# Exploring a minibinder for a JAB domain-containing protein

The target is a JAB domain-containing protein from Lachnospiraceae.

Target sequence: MEKEHKLKVVSIRLVDDPPLFSKKPLHTSADAVEVIGEELQKYDRELFCILNLRTNGQVINMNIVSTGTLNAALVHPREVFKSAILSNASDIILIHNHPSGNCAPSSLDVQITENLRKCGELLGIPVKDHIIIGSGKAYYSFVENGLLKQTGKSTGMNIAAEKGMNGQTR

Starting binder sequence: DEEIEEEVREIMRDTLEEYLDNEGGNPEYARAYIRAQRRARKNIPGFKDPDEIASELVRALIEKNQ

Computed backbone of the complex, before any changes:
């Protein structure tokens, strides 16, 4: 039996060639969608990705953690935070697509997000948001929908919503 | 939460192994790992390094590449 790690199948783009990534900080969930949303919605299978961010919200790189049908074994905190730690990320954004076009989170998406949030809190690498890309321009942001509070110390994504509890989606 | 703390230990172990297996000579990656370890120690009471020998190797690498 081969003990091949799925990480070897995942393309880690620790790139210094920024054509996929703007040098502009990502301040809102919509900023992240603008950067990668169209690319992800082209796929006919689920891709689970991490945007590793600098303190100011600029994207360091993107790591594709899983391809194919998502499940908890493939989107595991170890795979997510290995990338974040080695990239020296200040915080991360989780992004994946639903090929069906429906961007509503599943119960598994919610469970995975909460587990990752808790791990990130202890590692000092907050999960700033989880974004699900649907068809067209549709997306679901956990932060915008109140399923994820901003708890990070980074100013790259506006964290004022946590302090005010007024999330910009209100 | 004991389950999340154990998960963080596994994250640190897996990350250390990844760094070492890829001929970890990059001092920036070594420093990044040590920063994460320091945060875990701060945030998890009684946190124990996943591998004492491997941790010493990372520390030595940082000192060698100053």
């Amino acid at each position: 039996m081969e003990k091949e790690h799925k990480l070897k199948v995942v393309s880690i783009r620790l790139v210094d060639d920024p054509p996929l990534f703007s040098k502009k900080p990502l301040h809102t969930s919509a900023d992240a969608v603008e950067v990668i949303g169209e690319e992800l919605q082209k796929y006919d299978r689920e891709l689970f990705c991490i945007l590793n961010l600098r303190t100011n919200g600029q994207v360091i790189n993107m790591n594709i953690v899983s391809t194919g049908t998502l499940n908890a074994a493939l989107v595991h905190p170890r795979e997510v935070f290995k990338s974040a730690i080695l990239s020296n990320a200040s915080d991360i954004i989780l992004i994946h697509n639903h090929p069906s076009g429906n961007c509503a989170p599943s119960s598994l998406d919610v469970q995975i997000t909460e587990n990752l949030r808790k791990c990130g809190e202890l590692l000092g690498i907050p999960v700033k948001d989880h974004i699900i890309i649907g068809s067209g321009k549709a997306y679901y942001s956990f932060v915008e929908n109140g399923l994820l509070k901003q708890t990070g110390k980074s100013t790259g994504m506006n964290i004022a919503a946590e302090k005010g509890m007024n999330g910009q989606t209100r | 939460d004991e389950e999340i703390e154990e998960e963080v230990r596994e994250i640190m172990r897996d990350t250390l192994e990844e760094y070492l297996d890829n001929e970890g000579g990059n001092p920036e990656y070594a420093r990044a790992y040590i920063r994460a370890q320091r945060r875990a120690r701060k945030n998890i009471p009684g946190f124990k390094d996943p591998d004492e020998i491997a941790s010493e190797l990372v520390r030595a690498l940082i000192e060698k590449n100053q």

Every structure and binding outcome described here is a computational prediction, not a measurement.

## Design 1: A32V, I44L

With A32V and I44L, the design is a poorer predicted binder than the start. The binder's Val32, in helix 2, keeps alanine's contact with target Asn88 and adds Ile85, while loop residue Leu44 still meets target Leu122. Elsewhere, binder Thr15 loses target Lys82 and binder Tyr29 loses target Leu86, so the new side chains may disturb the fit. The start remains the running best.

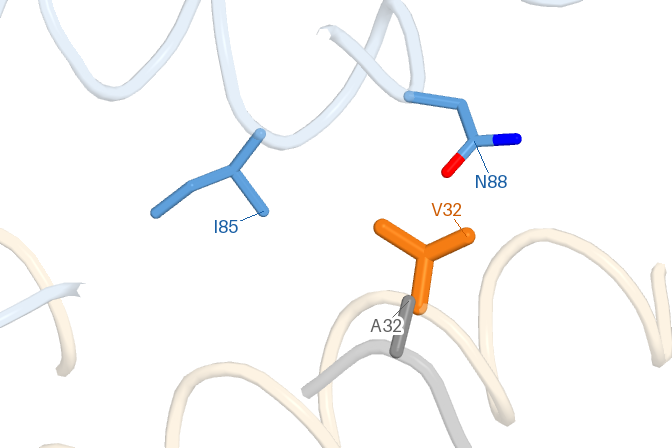
A32V beside target Ile85 and Asn88, with the old side chain gray, the new one orange and target residues blue. In every panel, a dashed line is a polar contact in that particular model; the text follows the consensus of the predictions, so the two can differ.

## Design 2: E7R, R35F

The predicted effect of E7R and R35F is strongly negative, and no reliable complex emerges. In the running best, Glu7 of helix 1 hydrogen-bonds to target His76, and Arg35 of helix 2 to target Asn88. Arginine reverses the charge at position 7 and phenylalanine cannot make the bond at 35, so either swap could be responsible.

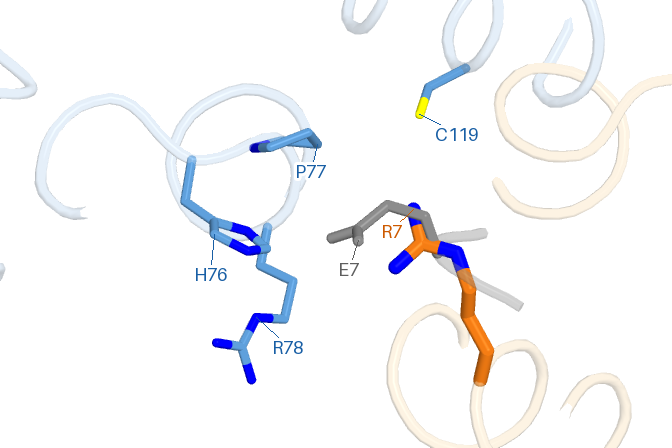
E7R overlaid on the earlier pose, near target His76, Pro77 and Arg78.

## Design 3: E18R, R39K

Together, E18R and R39K are predicted to be neutral. Binder Glu18 had a salt bridge to target Lys82, whereas Arg18 sets a like charge beside it. At binder position 39, lysine trades packing on target Leu123 and Gly124 for a hydrogen bond to the Gly124 backbone, and binder Ala32 gains target Leu86. Either the salt bridge matters little or the gains offset it. Neither swap is kept.

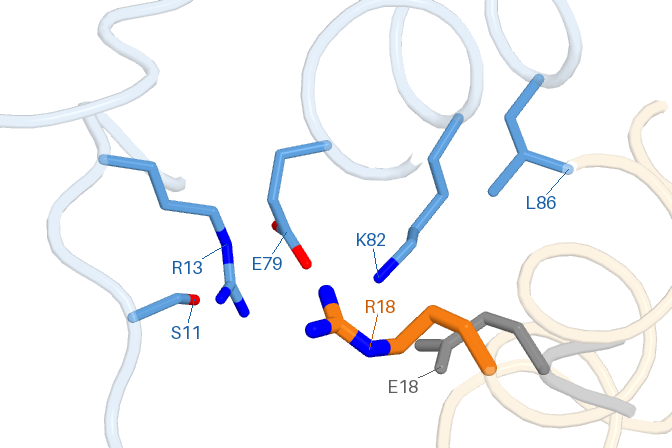
E18R near target Glu79, Lys82 and Leu86.

## Design 4: I11D, T15W, Y29W, R39Q

Combining I11D, T15W, Y29W and R39Q comes out far behind in the prediction, with no dependable pose. Binder Ile11 nestles among target Pro77, Arg78, Phe81, Cys119 and Leu123, a largely nonpolar site where burying aspartate should be costly. Tryptophan might also crowd target Ile85 and Leu86, though no swap is tested alone.

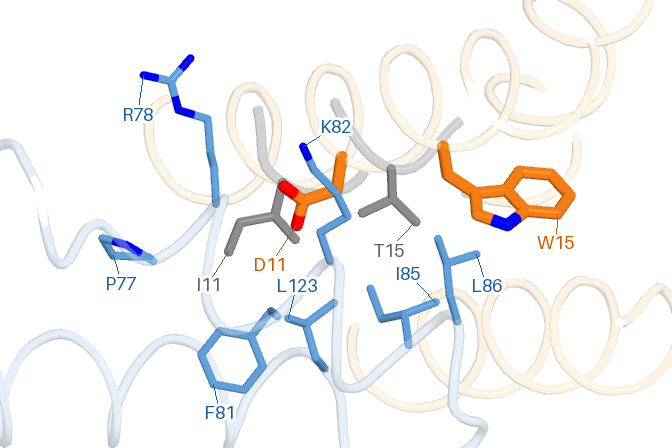
I11D and T15W overlaid on the earlier pose, near target Phe81, Ile85 and Leu123.

## Design 5: N22H, Y29S

N22H and Y29S make a better predicted binder. Binder Asn22, in helix 1, had no consistent target contact, but histidine rests against target Arg13. In helix 2, the small Ser29 only grazes target Leu86, which tyrosine packed against. The gain could come from the new contact, from shedding bulk, or from both. This design becomes the running best.

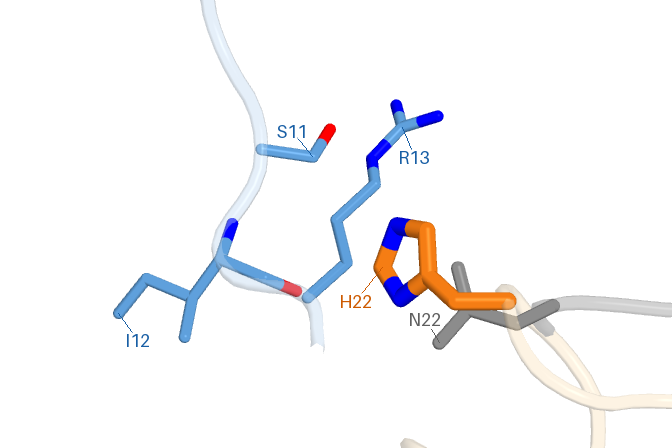
N22H near target Ser11, Ile12 and Arg13.

## Design 6: I4M, E10Q, A36D, R39G

After I4M, E10Q, A36D and R39G, the modelled interaction gets much weaker and the binder's placement is uncertain. Binder Ala36 lies against target Ile85, an unwelcoming neighbor for aspartate. Glycine removes the binder side chain that reached target Leu123 and may loosen helix 2. The helix 1 swaps, facing target Cys119 and Arg78, are chemically milder but cannot be cleared.

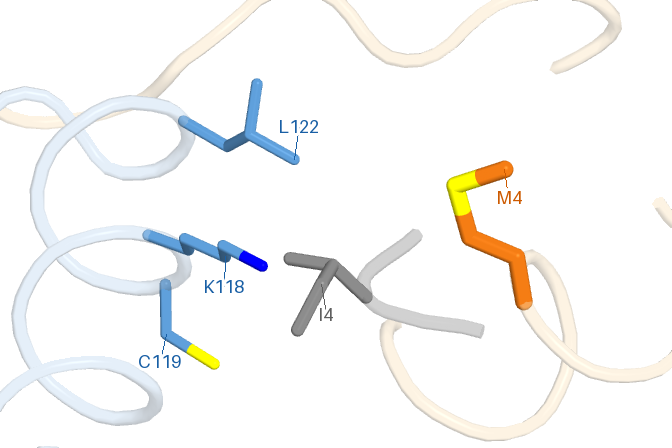
I4M overlaid on the earlier pose, near target Lys118, Cys119 and Leu122.

## Design 7: V8Y, E18Y

The pair V8Y and E18Y is predicted to be highly deleterious, leaving no trustworthy pose. Binder Val8 sits against target Leu122 and Leu123, where a large ring may not fit. Tyr18 also removes the binder's negative charge near target Lys82, though design 3 tolerated that loss.

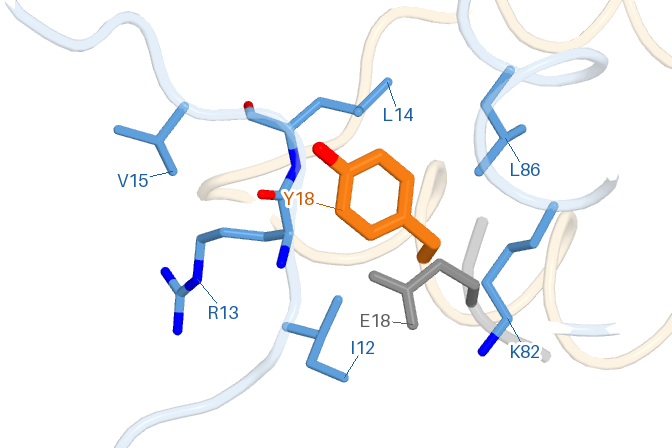
E18Y overlaid on the earlier pose, near target Arg13, Lys82 and Leu86.

## Design 8: I4L, E18Q, E23Y, A36K

A design carrying I4L, E18Q, E23Y and A36K is a far poorer predicted binder, without a settled position on the target. Lysine puts a long, charged side chain where binder Ala36 meets target Ile85, which is a plausible cause. The other swaps reshape or neutralize binder residues facing target Cys119, Lys82 and, marginally, Leu14.

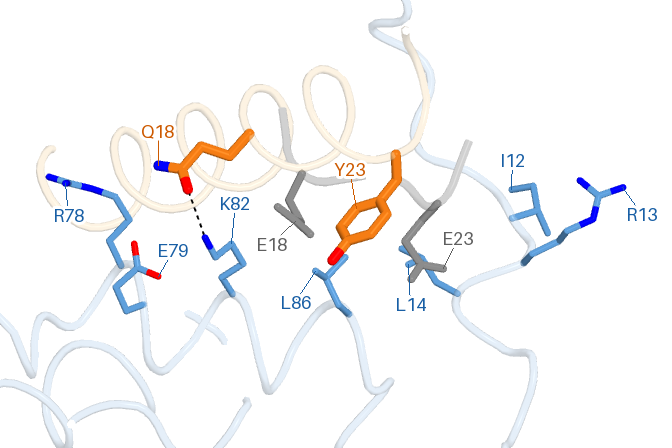
E18Q and E23Y near target Arg13, Leu14 and Lys82.

## Design 9: I11A, D14R, Y19I, I44W

I11A, D14R, Y19I and I44W have a large negative predicted effect, and the pose becomes unreliable. Alanine would leave much of the space beside target Phe81 empty. Binder Asp14 forms a salt bridge with target Arg78, which arginine would repel instead. The binder's contacts from Tyr19 to target Leu86 and from Ile44 to target Leu122 may suffer too.

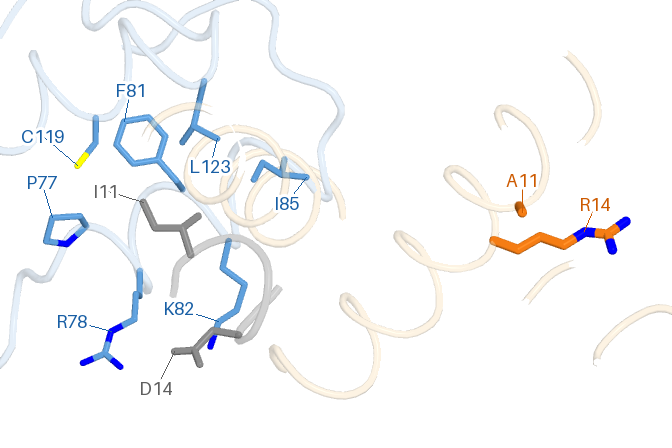
I11A and D14R overlaid on the earlier pose, near target Arg78, Phe81 and Leu123.

## Design 10: M12F, A32V, A36Y, I44F

With M12F, A32V, A36Y and I44F, the design falls far behind in the prediction. Yet binder Phe12 packs on target Leu123, and binder Tyr36 adds target Asn88, Ile125 and a hydrogen bond to the Ala89 backbone. Meanwhile the binder's Val32, Thr15 and Arg39 lose target Asn88, Lys82 and Leu123, respectively. The added bulk may unseat the helices, so new contacts need not mean a better fit.

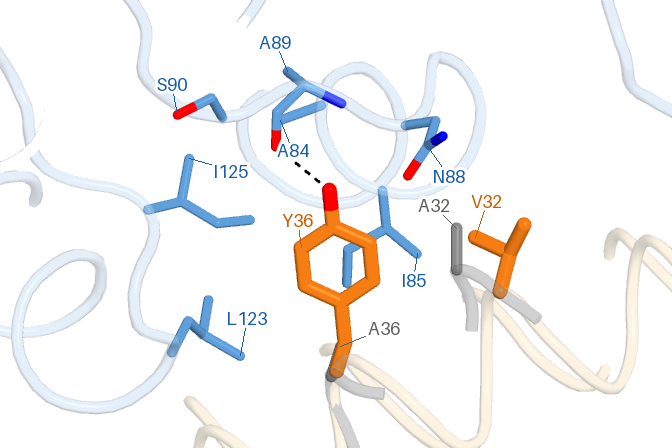
A36Y and A32V near target Ile85, Asn88, Ala89 and Ile125.

## Design 11: T15M, I44A

The swaps T15M and I44A make the modelled interaction much weaker, and no convincing complex forms. Compact binder Thr15 fits against target Lys82, Ile85 and Leu86, where methionine may be too long. Alanine at binder position 44 would give up much of the nonpolar contact with target Leu122.

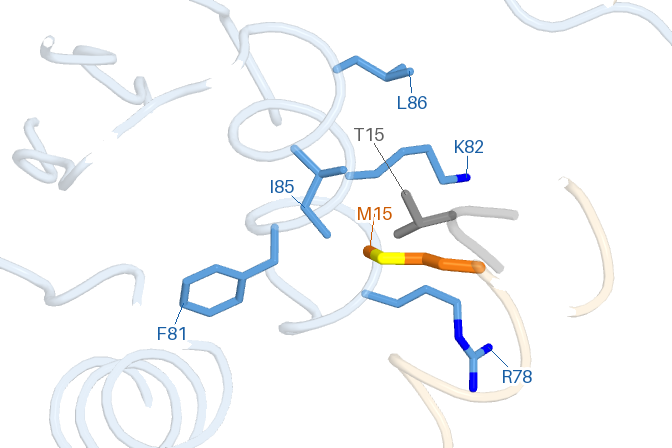
T15M near target Lys82, Ile85 and Leu86.

## Design 12: T15I, S29E, R35A, K42R

Introducing T15I, S29E, R35A and K42R is predicted to be very deleterious, with the pose left in doubt. Isoleucine enlarges binder position 15 and removes its hydroxyl, glutamate brings charge near target Leu86, and alanine cannot replace binder Arg35's hydrogen bond to target Asn88. Binder Lys42 had no regular target contact, making it the least likely cause.

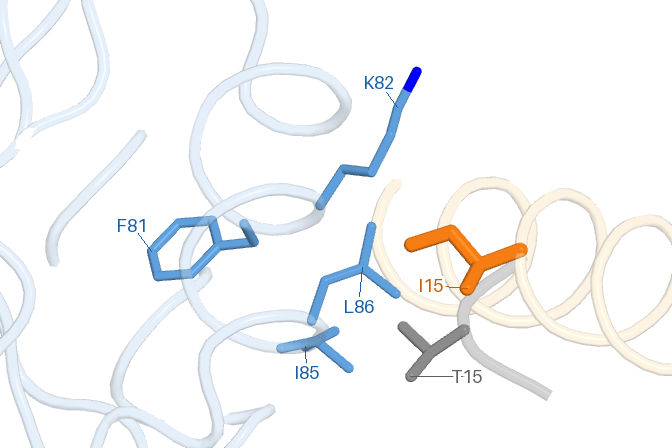
T15I near target Phe81, Ile85 and Leu86.

## Design 13: V8L, E10S

V8L with E10S comes out well behind in the prediction and lacks a credible pose. Leucine stays nonpolar but is larger than binder Val8, so, as with tyrosine, space against target Leu122 and Leu123 may be limiting. Serine, however, also removes the long acidic side chain that binder Glu10 lays against target Arg78.

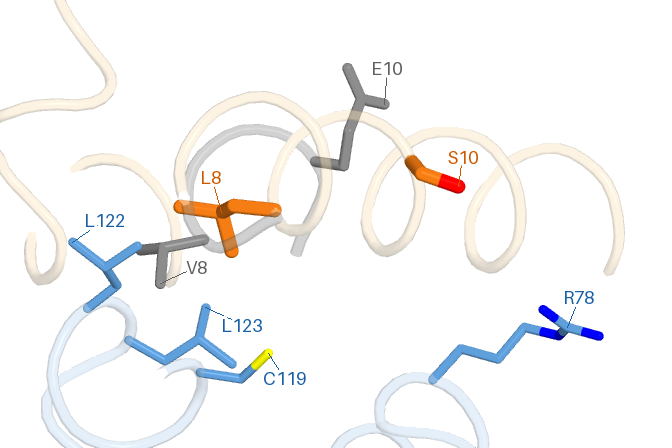
V8L and E10S near target Arg78, Leu122 and Leu123.

## Design 14: I4L, E5D, E7D, E10R

The set I4L, E5D, E7D and E10R yields a much poorer predicted binder that cannot be placed reliably. All lie in helix 1, and aspartate favors helices less than glutamate does. Binder Asp7 may also fall short of target His76, while binder Arg10 would confront the like charge of target Arg78.

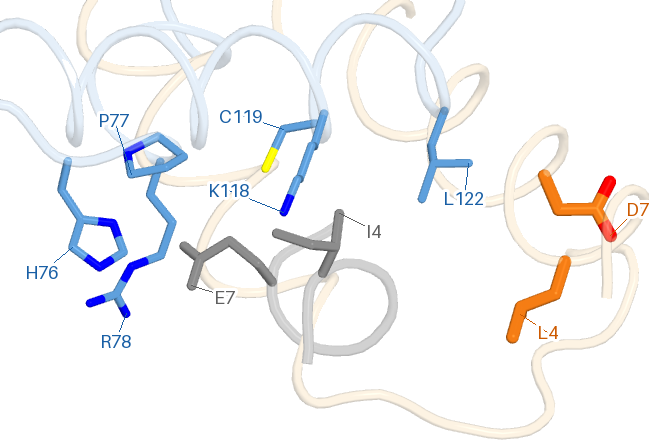
I4L and E7D overlaid on the earlier pose, near target His76, Cys119 and Leu122.

## Design 15: E7Q, T15Y, S29F, R35S

For E7Q, T15Y, S29F and R35S, the predicted effect is sharply negative. Binder Gln7 hydrogen-bonds to target Asn115 instead of His76, and binder Ser35 loses the bond to target Asn88. The binder's new rings both meet target Leu86, but its Glu18 loses that residue and its Ala32 loses Asn88. Nonpolar packing apparently fails to compensate for the displaced contacts.

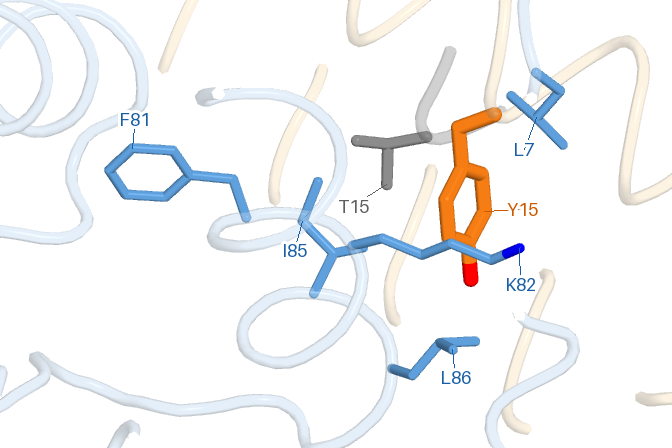
T15Y near target Lys82, Ile85 and Leu86.

## Design 16: E7D, E10R, I11M, E18D

Under E7D, E10R, I11M and E18D, the modelled interaction weakens greatly and no clear pose survives. The first two swaps repeat design 14's possible problems at target His76 and Arg78. Flexible methionine may fill the site by target Phe81 less well than binder Ile11, and aspartate shortens the reach toward target Leu86.

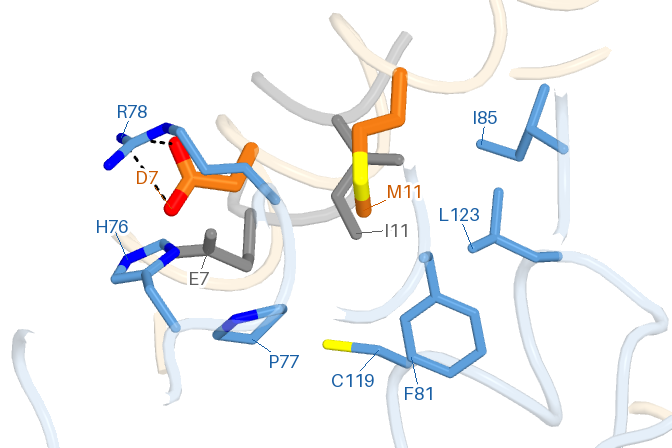
I11M and E7D near target His76, Phe81 and Leu123.

## Design 17: Y19G, A36P

Y19G and A36P are predicted to be severely deleterious, giving no well-defined complex. Glycine removes the binder ring that rests on target Leu86. Proline, lacking a backbone NH, probably distorts helix 2 just where it meets target Ile85.

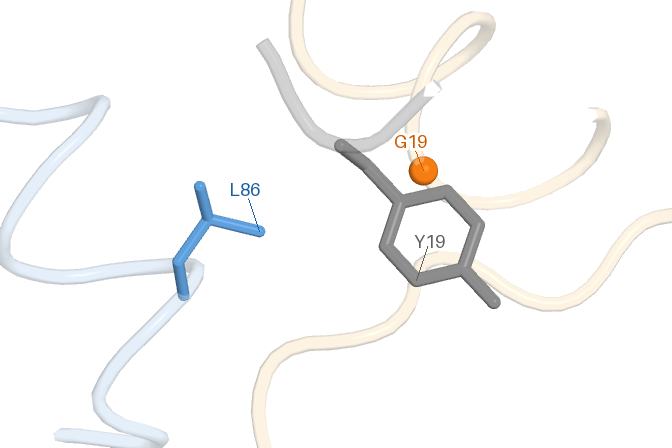
Y19G overlaid on the earlier pose, beside target Leu86.

## Design 18: I4V, E5T, I11G, N43D

The design with I4V, E5T, I11G and N43D lands far behind in the prediction, its pose unresolved. Glycine would empty the nonpolar site that binder Ile11 fills and could destabilize helix 1. Aspartate also lacks the side-chain donor with which binder Asn43 presumably hydrogen-bonds to the backbone of target Leu122.

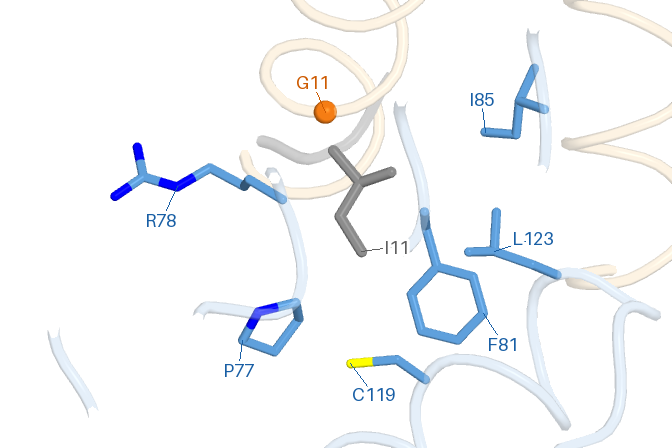
I11G overlaid on the earlier pose, near target Pro77, Phe81 and Leu123.

## Design 19: D1S, E23D, A30G, L57I

With D1S, E23D, A30G and L57I, the modelled interaction gets stronger. None of the new residues contacts the target consistently, and binder position 23 loses its faint touch on target Leu14. Binder Ser29, however, gains a hydrogen bond to the backbone of target Leu86. Neighboring Gly30 might permit that adjustment, but the contacts do not identify the responsible swap. This design becomes the running best.

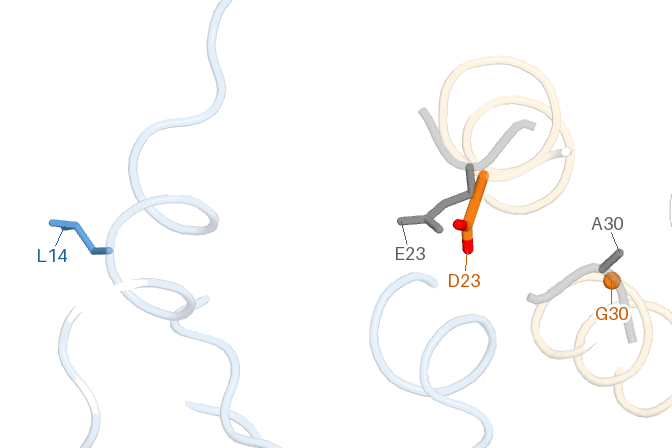
E23D and A30G, with target Leu14.

## The resulting binder

Design 19 is the best overall, a better predicted binder than the start with a confidently modelled interface. It carries N22H and Y29S from design 5, plus D1S, E23D, A30G and L57I.

Final sequence: SEEIEEEVREIMRDTLEEYLDHDGGNPESGRAYIRAQRRARKNIPGFKDPDEIASEIVRALIEKNQ

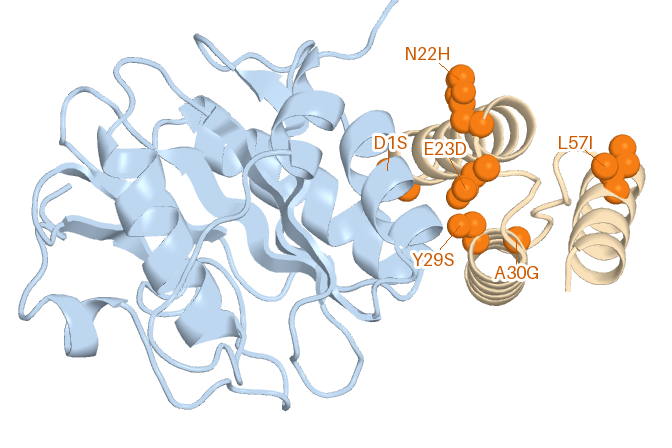
The final complex, with the target pale blue, the binder pale orange and side chains changed from the start as orange spheres.

## What this target wants

The predictions favor a nonpolar core of binder Ile4, Val8, Ile11 and Ile44 against the target surface formed by Pro77, Phe81, Cys119, Leu122 and Leu123. Around target Ile85, Leu86 and Asn88, they favor compact side chains at binder Thr15, Ala32 and Ala36, with the Tyr19 ring resting on Leu86.

Around this core, the preferred binder keeps hydrogen bonds from Glu7 to target His76, Arg35 to target Asn88, and Ser29 and Asn43 to the target backbone. Acidic binder Glu10 and Asp14 suit target Arg78, while binder positions 18 and 39 tolerated a joint change.

The predictions disfavor charge or cavities in the core, added bulk at binder positions 8, 15, 32 and 36, positive charge facing target Arg78, and proline in helix 2. Because swaps always came in groups, these preferences are inferences. Both predicted gains left the core residues intact and changed only the periphery.